Changes to an antibody Fv against thiamine-phosphate synthase

The surface this antibody covers on thiamine-phosphate synthase from Deferribacterales is mostly one long loop, hydrophobic at its ends and polar in the middle, together with the edges of neighbouring helices. All structures and binding outcomes here are computed, and none is measured.

Target sequence: MCSKYRQKISHYLKLYLILETDMLKIPLEEFIPQVVSGGVTAIQLRDKKLTAKQRYENGLKIKEFIKDKDIMITVNDRLDLALALEIDAIHVGVKDIPPYVIKELYPDILVGYSCNNFEDLEVAEKSKVSYIGVGPAFLTSTKDDLRPLIGPDGIKEIISKTDIPSVAIGGINLQNCHQLVDTGVKGVAVSSEICRSPNPYETAKKFREFFP

Starting Fv: VH: EVQLQESGPSLVKPSQTLSLTCSVTGDSVTDEAWSWIRKFPGNKLEYMGYIAKSGDTLYHPSLKSRISITRDTSKNQYYLQLNSVTTEDTATYYCASLLGDVWGAGTTVTVSS VL: DIVLTQSPATLSVTPGDSVSLSCRASQSIGTNLHWYQQKSHESPRLLIKYASTLESGIPSRFSGSGSGTDFTLSINSVETEDFGMYFCQQIYTQIITFGGGTKLEIK

Modelled complex:
Amino acid sequence: MCSKYRQKISHYLKLYLILETDMLKIPLEEFIPQVVSGGVTAIQLRDKKLTAKQRYENGLKIKEFIKDKDIMITVNDRLDLALALEIDAIHVGVKDIPPYVIKELYPDILVGYSCNNFEDLEVAEKSKVSYIGVGPAFLTSTKDDLRPLIGPDGIKEIISKTDIPSVAIGGINLQNCHQLVDTGVKGVAVSSEICRSPNPYETAKKFREFFP
Amino acid sequence: EVQLQESGPSLVKPSQTLSLTCSVTGDSVTDEAWSWIRKFPGNKLEYMGYIAKSGDTLYHPSLKSRISITRDTSKNQYYLQLNSVTTEDTATYYCASLLGDVWGAGTTVTVSS
Amino acid sequence: DIVLTQSPATLSVTPGDSVSLSCRASQSIGTNLHWYQQKSHESPRLLIKYASTLESGIPSRFSGSGSGTDFTLSINSVETEDFGMYFCQQIYTQIITFGGGTKLEIK
């Protein structure tokens, strides 16, 4: 059975939260309702510093908080966690299990892929991924690996070569987000600017206004 | 609150290696990206390079053959090594967060025989 | 490398004057330009992010404008504590560069 998100993927990319729970300034049970009410359309479970058990337990809580909401939930990198949580969407990058392997093993799972250049885009196209994250858009201190910064112009260039729905990622904040509106992306992926916000509702709302 | 403090020698002889330490408090050295920046006597600033959260480094191309930035998680410090210094390396050296919102006080290093 | 050219090199003014400092980039950088102030014997202080966004705690007499290649830092009614060096910085590429600086000094 195909993932239910596939029919509306462009909608789910409008405001894509990359969740790092160690950045939160308020409890998770308060945070998630605020960002959902603010206009978040997708949540990626990342938390690379946590144990698999901790990520699983947090995933269950987040699923419960959004169970009656139209929100795409994805798991970063860990196919085993996606399966254990019964989440039918995963996001992977160049260092993770290749997207074509995931699709071969589980044809119905929705796969998103990180693209920094045209070689990555070729992998995404051949693997028939459902969306791509394109970046890094801007300099950021919170990125785990150091891929070449491509900026809004580089993002626009990559997107011009594909019909795959795309979300911009990397260093996005409220001051630079406007530079991404005309690139052809469906939305933006945001981590620290929302996760560290003392008012996640207002911050999410402001981001969503760029991609109504 | 994050604070940065540079330490190291104030005088280094030509051809030697300049070694500086930045002590980080209020944050883990592995949770952010950290940079070294220097200011020459003529008030010119140079961004020397940085160490990313992953431990990967990026250096200004003009320094790439001589520079090394490393860190020590147990001491919560990161380091600058600049090999084969000349008098043109005389500057005030700053540690800073990658995005420039936090700076150390700076340490002046003179390269002289 | 992206070269940032600041002008004038030195600007002599009387407190109360309004001034504009220029930074020109060797290629388009969008709005990926920061402004720093450095007073004597102090570390640089971030003033303006992304060409026009005032950093928290910075007086409203400071403002920034521009995009592409031409950027301006404006100080409305210079105060005595404003004298010092001003630098622009581009963060469009991973090879981060600064402008040569403008010295704001008392006339």

Antibody residues carry the prefix H: (heavy) or L: (light), and unprefixed residues are the target's. Numbering is sequential along each chain. At the start, the heavy chain lies along the loop from Leu139 to Leu146, while the light chain meets Phe138, Leu139, Arg147 to Leu149, and the patch around Gln175 and Gln179. Each variant is built on the running best and compared with it.

1. H:p.Asp31Tyr replaces the CDR-H1 residue that forms a salt bridge with Lys49, and L:p.Tyr50Thr replaces the CDR-L2 ring lying against Gln175 and Asn176. Predicted affinity turns out much lower. The model cannot place the antibody with confidence. Losing either the charge pair or the ring could be responsible, and the starting design stays.

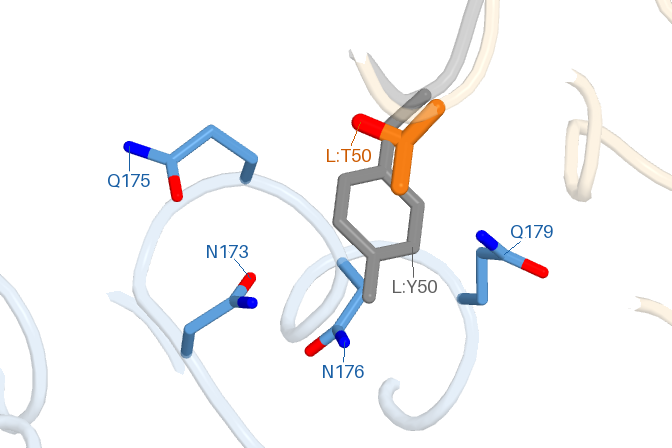
L:p.Tyr50Thr overlaid on the earlier pose near Gln175 and Asn176, with the old side chain gray, the new one orange and target residues blue. Here and below, any dashes link polar atoms that lie close in one sampled model; the text counts only contacts that most of the models share.

2. H:p.Lys53Trp alters a CDR-H2 lysine that rests on Thr142 and pairs with Asp144, close to the like charge of Lys49. With it comes L:p.Asn32Thr, in CDR-L1, where asparagine touches Phe138 and hydrogen-bonds to Gln179. The pair is predicted to make the binder far less potent, and is dropped. No reliable pose emerges. Tryptophan may be too bulky here, or threonine too short to reach Gln179.

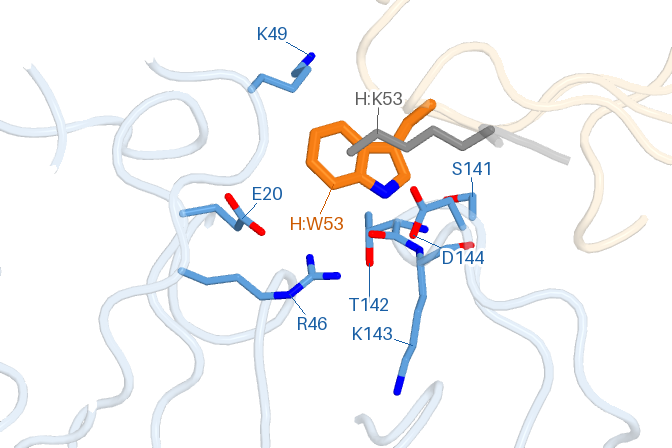
H:p.Lys53Trp with Lys49, Thr142 and Asp144.

3. H:p.Lys53Ser shortens that same lysine, and H:p.Ala52Val enlarges its neighbour, which has no steady contact. The computed effect is affinity-enhancing, and this becomes the running best. H:Val52 now lies against Lys143 through Leu146, while H:Ser53 hydrogen-bonds to the Lys143 backbone. Across the interface, L:Thr31 gains a bond to His178 and L:Tyr50 one to Asn173. A closer fit to the loop and relief of the repulsion from Lys49 probably outweigh the lost salt bridge and some lost packing nearby, though I can't divide the credit between the changes.

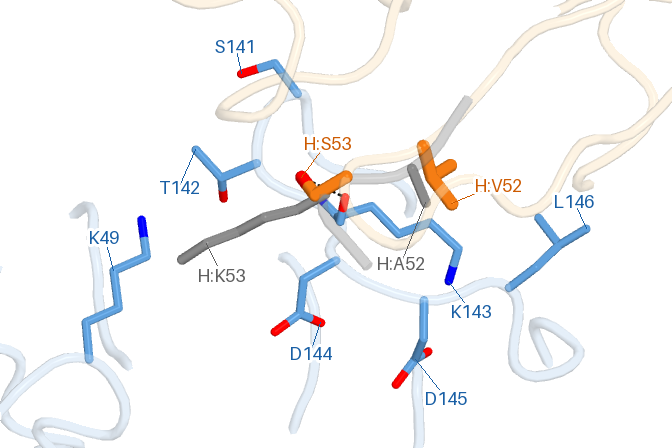
H:p.Ala52Val and H:p.Lys53Ser beside Lys49 and the loop from Ser141 to Leu146.

4. H:p.Ala33Val adds bulk at a CDR-H1 position whose backbone bonds to that of Ser141, and H:p.Thr57Ser trims a CDR-H2 residue that only grazes Leu146. I'd call the pair a predicted winner, and both changes are carried forward. H:Val33 keeps the backbone bond and adds packing against Ser141 and Lys143, although H:Leu99 slips off Leu139 and Thr140. H:Ser57 remains peripheral, so valine filling spare room is the likelier explanation, but it is not tested alone.

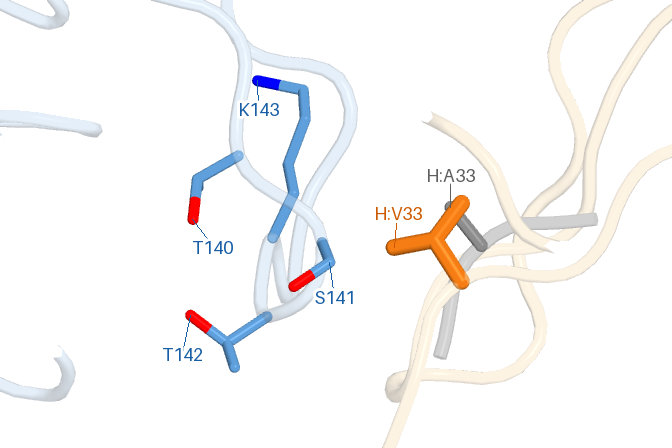
H:p.Ala33Val beside Ser141 and Lys143.

5. H:p.Leu58Phe changes a CDR-H2 contact with Leu146, and L:p.Ile96Gly removes the CDR-L3 side chain against Leu139. Modelled recognition of the target is far poorer, with no dependable pose, so neither is kept. Glycine probably leaves a gap and loosens the CDR, while phenylalanine may crowd Leu146.

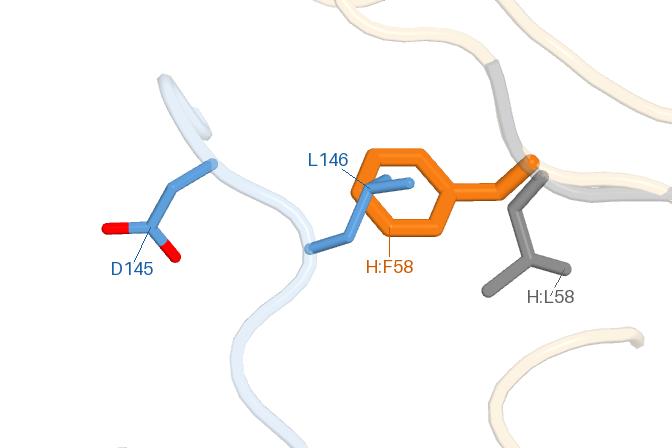
H:p.Leu58Phe overlaid on the earlier pose near Asp145 and Leu146.

6. H:p.Ser53Asp replaces the serine bonded to the Lys143 backbone, and H:p.Asp56Ile replaces a CDR-H2 residue resting on Leu146. Computed affinity comes out much lower, and the pair is set aside. The binding mode becomes uncertain. A carboxylate at H:53 would sit near Asp144 and could not donate a hydrogen bond, though the isoleucine may contribute too.

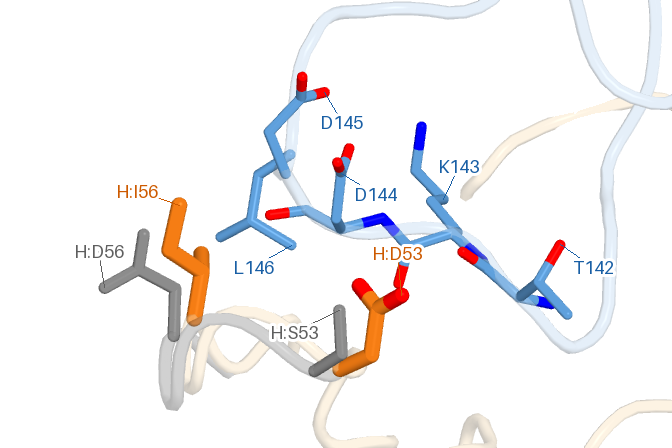
H:p.Ser53Asp and H:p.Asp56Ile overlaid on the earlier pose along Thr142 to Leu146.

7. H:p.Asp56Lys, on its own, reverses the charge of that Leu146 contact. In the model it renders the binder less potent, so the aspartate stays. Lysine still lies against Leu146, and the contacts don't explain the drop. Aspartate may help shape CDR-H2, but that is a guess.

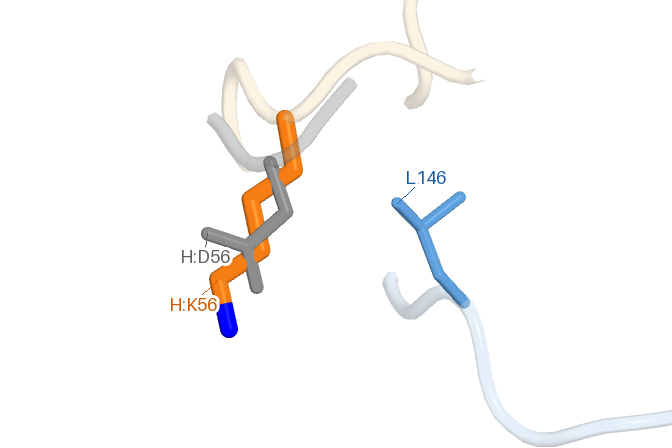
H:p.Asp56Lys beside Leu146.

8. H:p.Leu98Tyr enlarges a CDR-H3 residue that brushes Leu139 to Ser141. L:p.Tyr50Leu replaces the tyrosine that bonds to Asn173 and lies on Gln175 and Asn176. Together they are predicted to be strongly affinity-reducing, and are discarded. The complex has no well-defined pose. Leucine offers this amide-rich patch neither a flat ring nor a hydroxyl, and tyrosine may not fit at H:98.

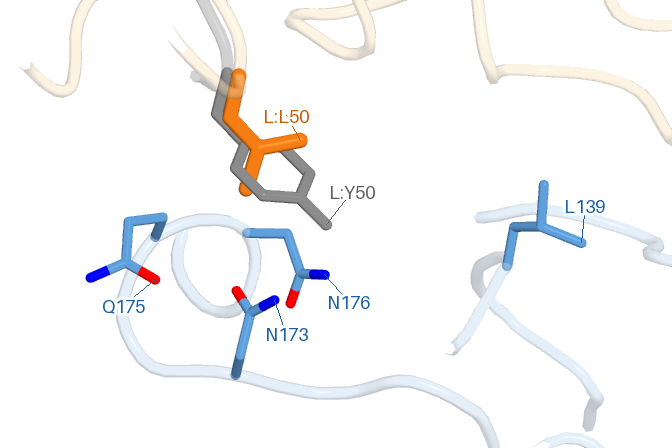
L:p.Tyr50Leu overlaid on the earlier pose near Asn173, Gln175 and Asn176.

9. H:p.Ser57Trp and L:p.Tyr92Arg alter two marginal contacts, the first with Leu146 and the second, in CDR-L3, with Leu149, Pro152 and Asp153. I'd call this a heavy loser in the prediction, and the running best stands. Both new side chains only skim the target, with arginine beside Leu149 to Gly151 and making no salt bridge to Asp153. H:Leu98 gains packing on Thr140, but L:Gln94 loses its bond to the Leu146 backbone. That loss may matter, though it hardly accounts for so large a fall.

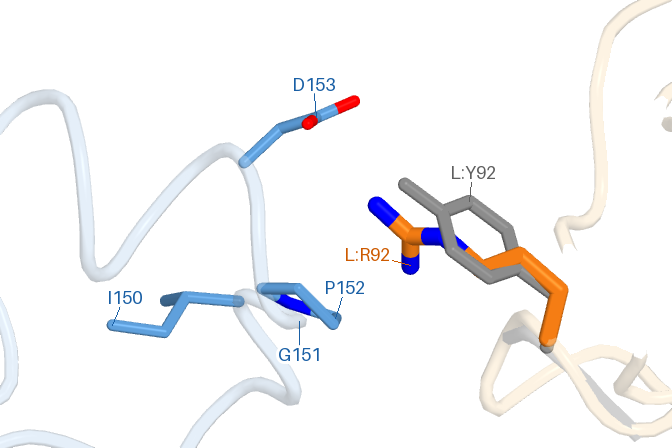
L:p.Tyr92Arg near Ile150, Gly151, Pro152 and Asp153.

10. H:p.Val33Glu puts a charge where valine sits against Ser141 and Lys143. Predicted recognition is much poorer, and no convincing pose remains, so valine is retained. Despite the nearby lysine, this space probably cannot take a longer side chain that needs to stay solvated.

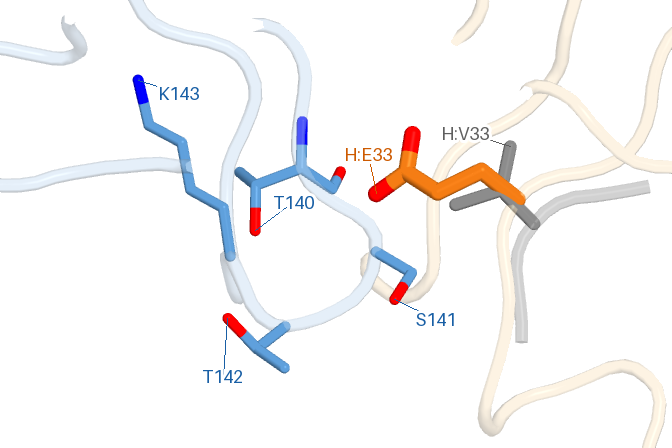
H:p.Val33Glu beside Thr140 to Lys143.

11. L:p.Tyr50Gly strips away the side chain contacting Asn173, Gln175 and Asn176. Modelled affinity turns out far lower, the pose is unresolved, and the tyrosine stays. This change isolates the position. The ring and hydroxyl seem to anchor the light chain, which fits the threonine and leucine variants too, although glycine may also loosen the backbone.

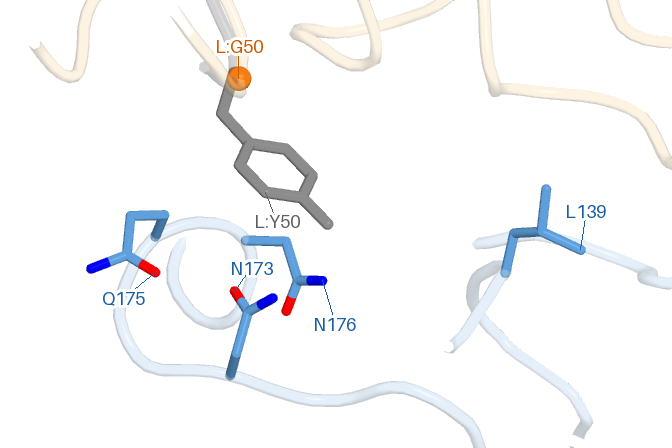
L:p.Tyr50Gly overlaid on the earlier pose near Asn173, Gln175 and Asn176.

12. H:p.Ser53Asn lengthens the residue bonded to the Lys143 backbone, while H:p.Leu98Asp charges the one brushing Leu139 to Ser141. The pair is expected to leave the binder much less potent, and is not kept. Again the model finds no trustworthy placement. Asparagine may disrupt the close backbone pairing, or aspartate may be poorly accommodated next to hydrophobic Leu139.

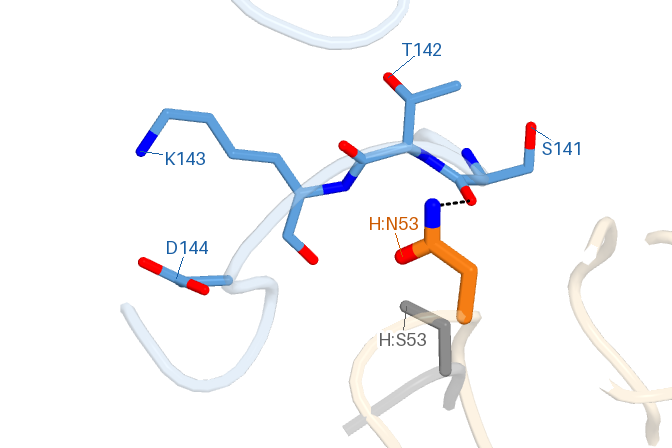
H:p.Ser53Asn beside Ser141 to Asp144.

13. L:p.Gln94Tyr replaces a CDR-L3 glutamine that hydrogen-bonds to the backbone of Leu146, Arg147 and Leu149 and rests on Pro148 and Leu149. The change is computed to be sharply affinity-reducing, with no firm pose, so glutamine remains. Its amide can donate and accept hydrogen bonds along an exposed backbone, an arrangement that a rigid phenol probably cannot reproduce.

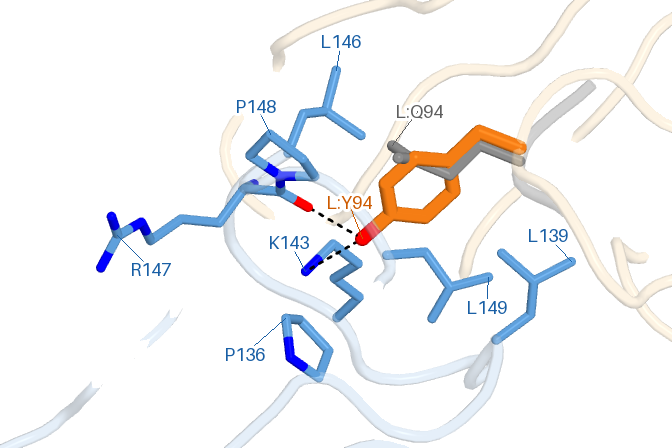
L:p.Gln94Tyr with Leu146, Arg147, Pro148 and Leu149.

14. L:p.Ile96Pro changes the CDR-L3 residue against Leu139. On the prediction I'd call it a winner, and it becomes the running best. Proline keeps the Leu139 contact, while L:Gln94 gives up its packing on Leu149, so the contacts alone don't explain the gain. The ring may stiffen CDR-L3 in a suitable shape, consistent with the poor showing of the variant carrying glycine here.

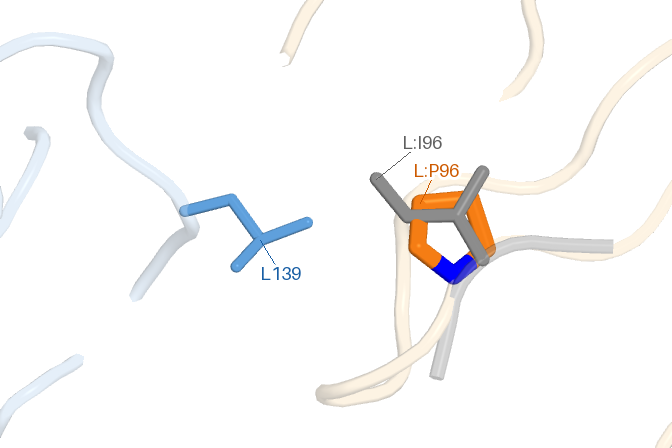
L:p.Ile96Pro beside Leu139.

15. H:p.Val33Ile adds one carbon against Ser141 and Lys143, and H:p.Asp56Ala shortens the residue on Leu146. Modelled recognition is far poorer, and neither change is adopted. Alanine still touches Leu146, but isoleucine loses the Ser141 backbone bond and the Lys143 contact. H:Val52 also parts from Lys143 and Asp145, and H:Ser53 loses a bond to Lys143. The extra carbon may push the loop away, though removing the aspartate could also unsettle CDR-H2.

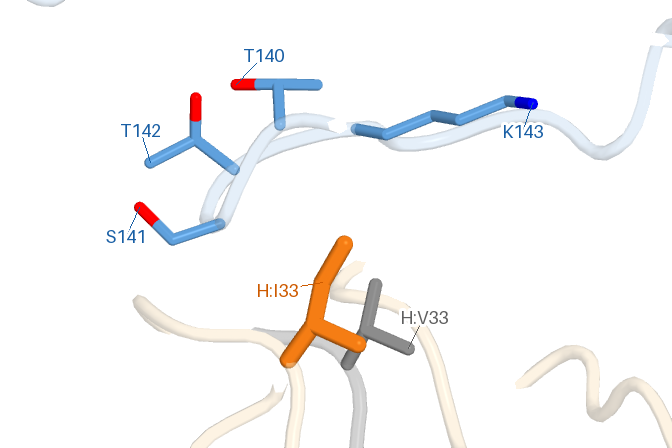
H:p.Val33Ile beside Thr140 to Lys143.

16. H:p.Ser54His replaces a CDR-H2 serine bonded to the Asp144 backbone, and L:p.Ile91Asp charges a CDR-L3 residue at the edge of Leu139. Predicted affinity turns out much lower, without a credible pose, and the running best holds. Histidine may be too large to preserve the bond, and aspartate is probably a poor neighbour for leucine.

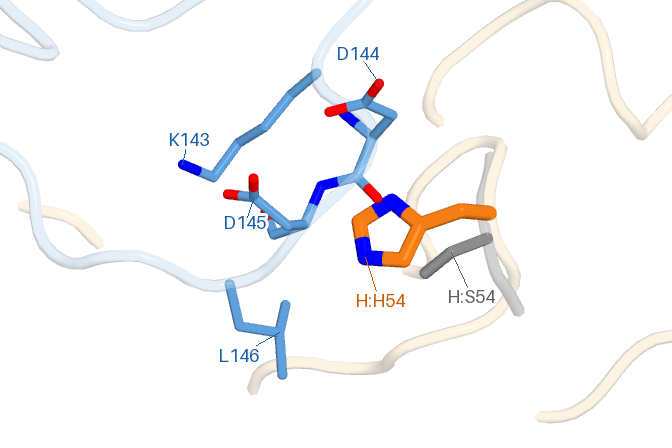
H:p.Ser54His overlaid on the earlier pose along Lys143 to Leu146.

The best design overall is variant 14, carrying H:p.Ala33Val, H:p.Ala52Val, H:p.Lys53Ser, H:p.Thr57Ser and L:p.Ile96Pro. It has a confidently modelled interface and is predicted to bind far better than the start.

Final Fv: VH: EVQLQESGPSLVKPSQTLSLTCSVTGDSVTDEVWSWIRKFPGNKLEYMGYIVSSGDSLYHPSLKSRISITRDTSKNQYYLQLNSVTTEDTATYYCASLLGDVWGAGTTVTVSS VL: DIVLTQSPATLSVTPGDSVSLSCRASQSIGTNLHWYQQKSHESPRLLIKYASTLESGIPSRFSGSGSGTDFTLSINSVETEDFGMYFCQQIYTQIPTFGGGTKLEIK

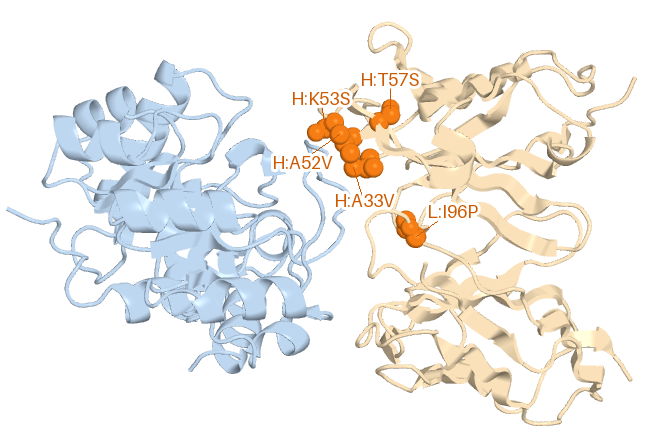
The final complex, with the target pale blue, the binder pale orange and side chains that differ from the start as orange spheres.

For this target, the predictions favor compact side chains that follow the Ser141 to Leu146 loop closely: valine at H:33 and H:52, and serine at H:53 and H:54 to bond with its backbone. They favor nonpolar cover for Leu139, from L:Pro96, H:Leu98 and H:Leu99, with H:Asp56 and H:Leu58 against Leu146. Single changes support keeping L:Tyr50 on the Asn173 to Asn176 patch and L:Gln94 along the Leu146 to Leu149 backbone. The best model also retains salt bridges from H:Asp31 to Lys49 and H:Glu32 to Arg196, and bonds from L:Thr31 and L:Asn32 to Gln179, though none is tested in isolation. The predictions argue against glutamate at H:33, lysine at H:56 and loss of the L:Tyr50 ring or L:Gln94 amide. Less certainly, since those changes come in pairs, they also disfavor bulky residues along the loop and acidic ones beside Leu139.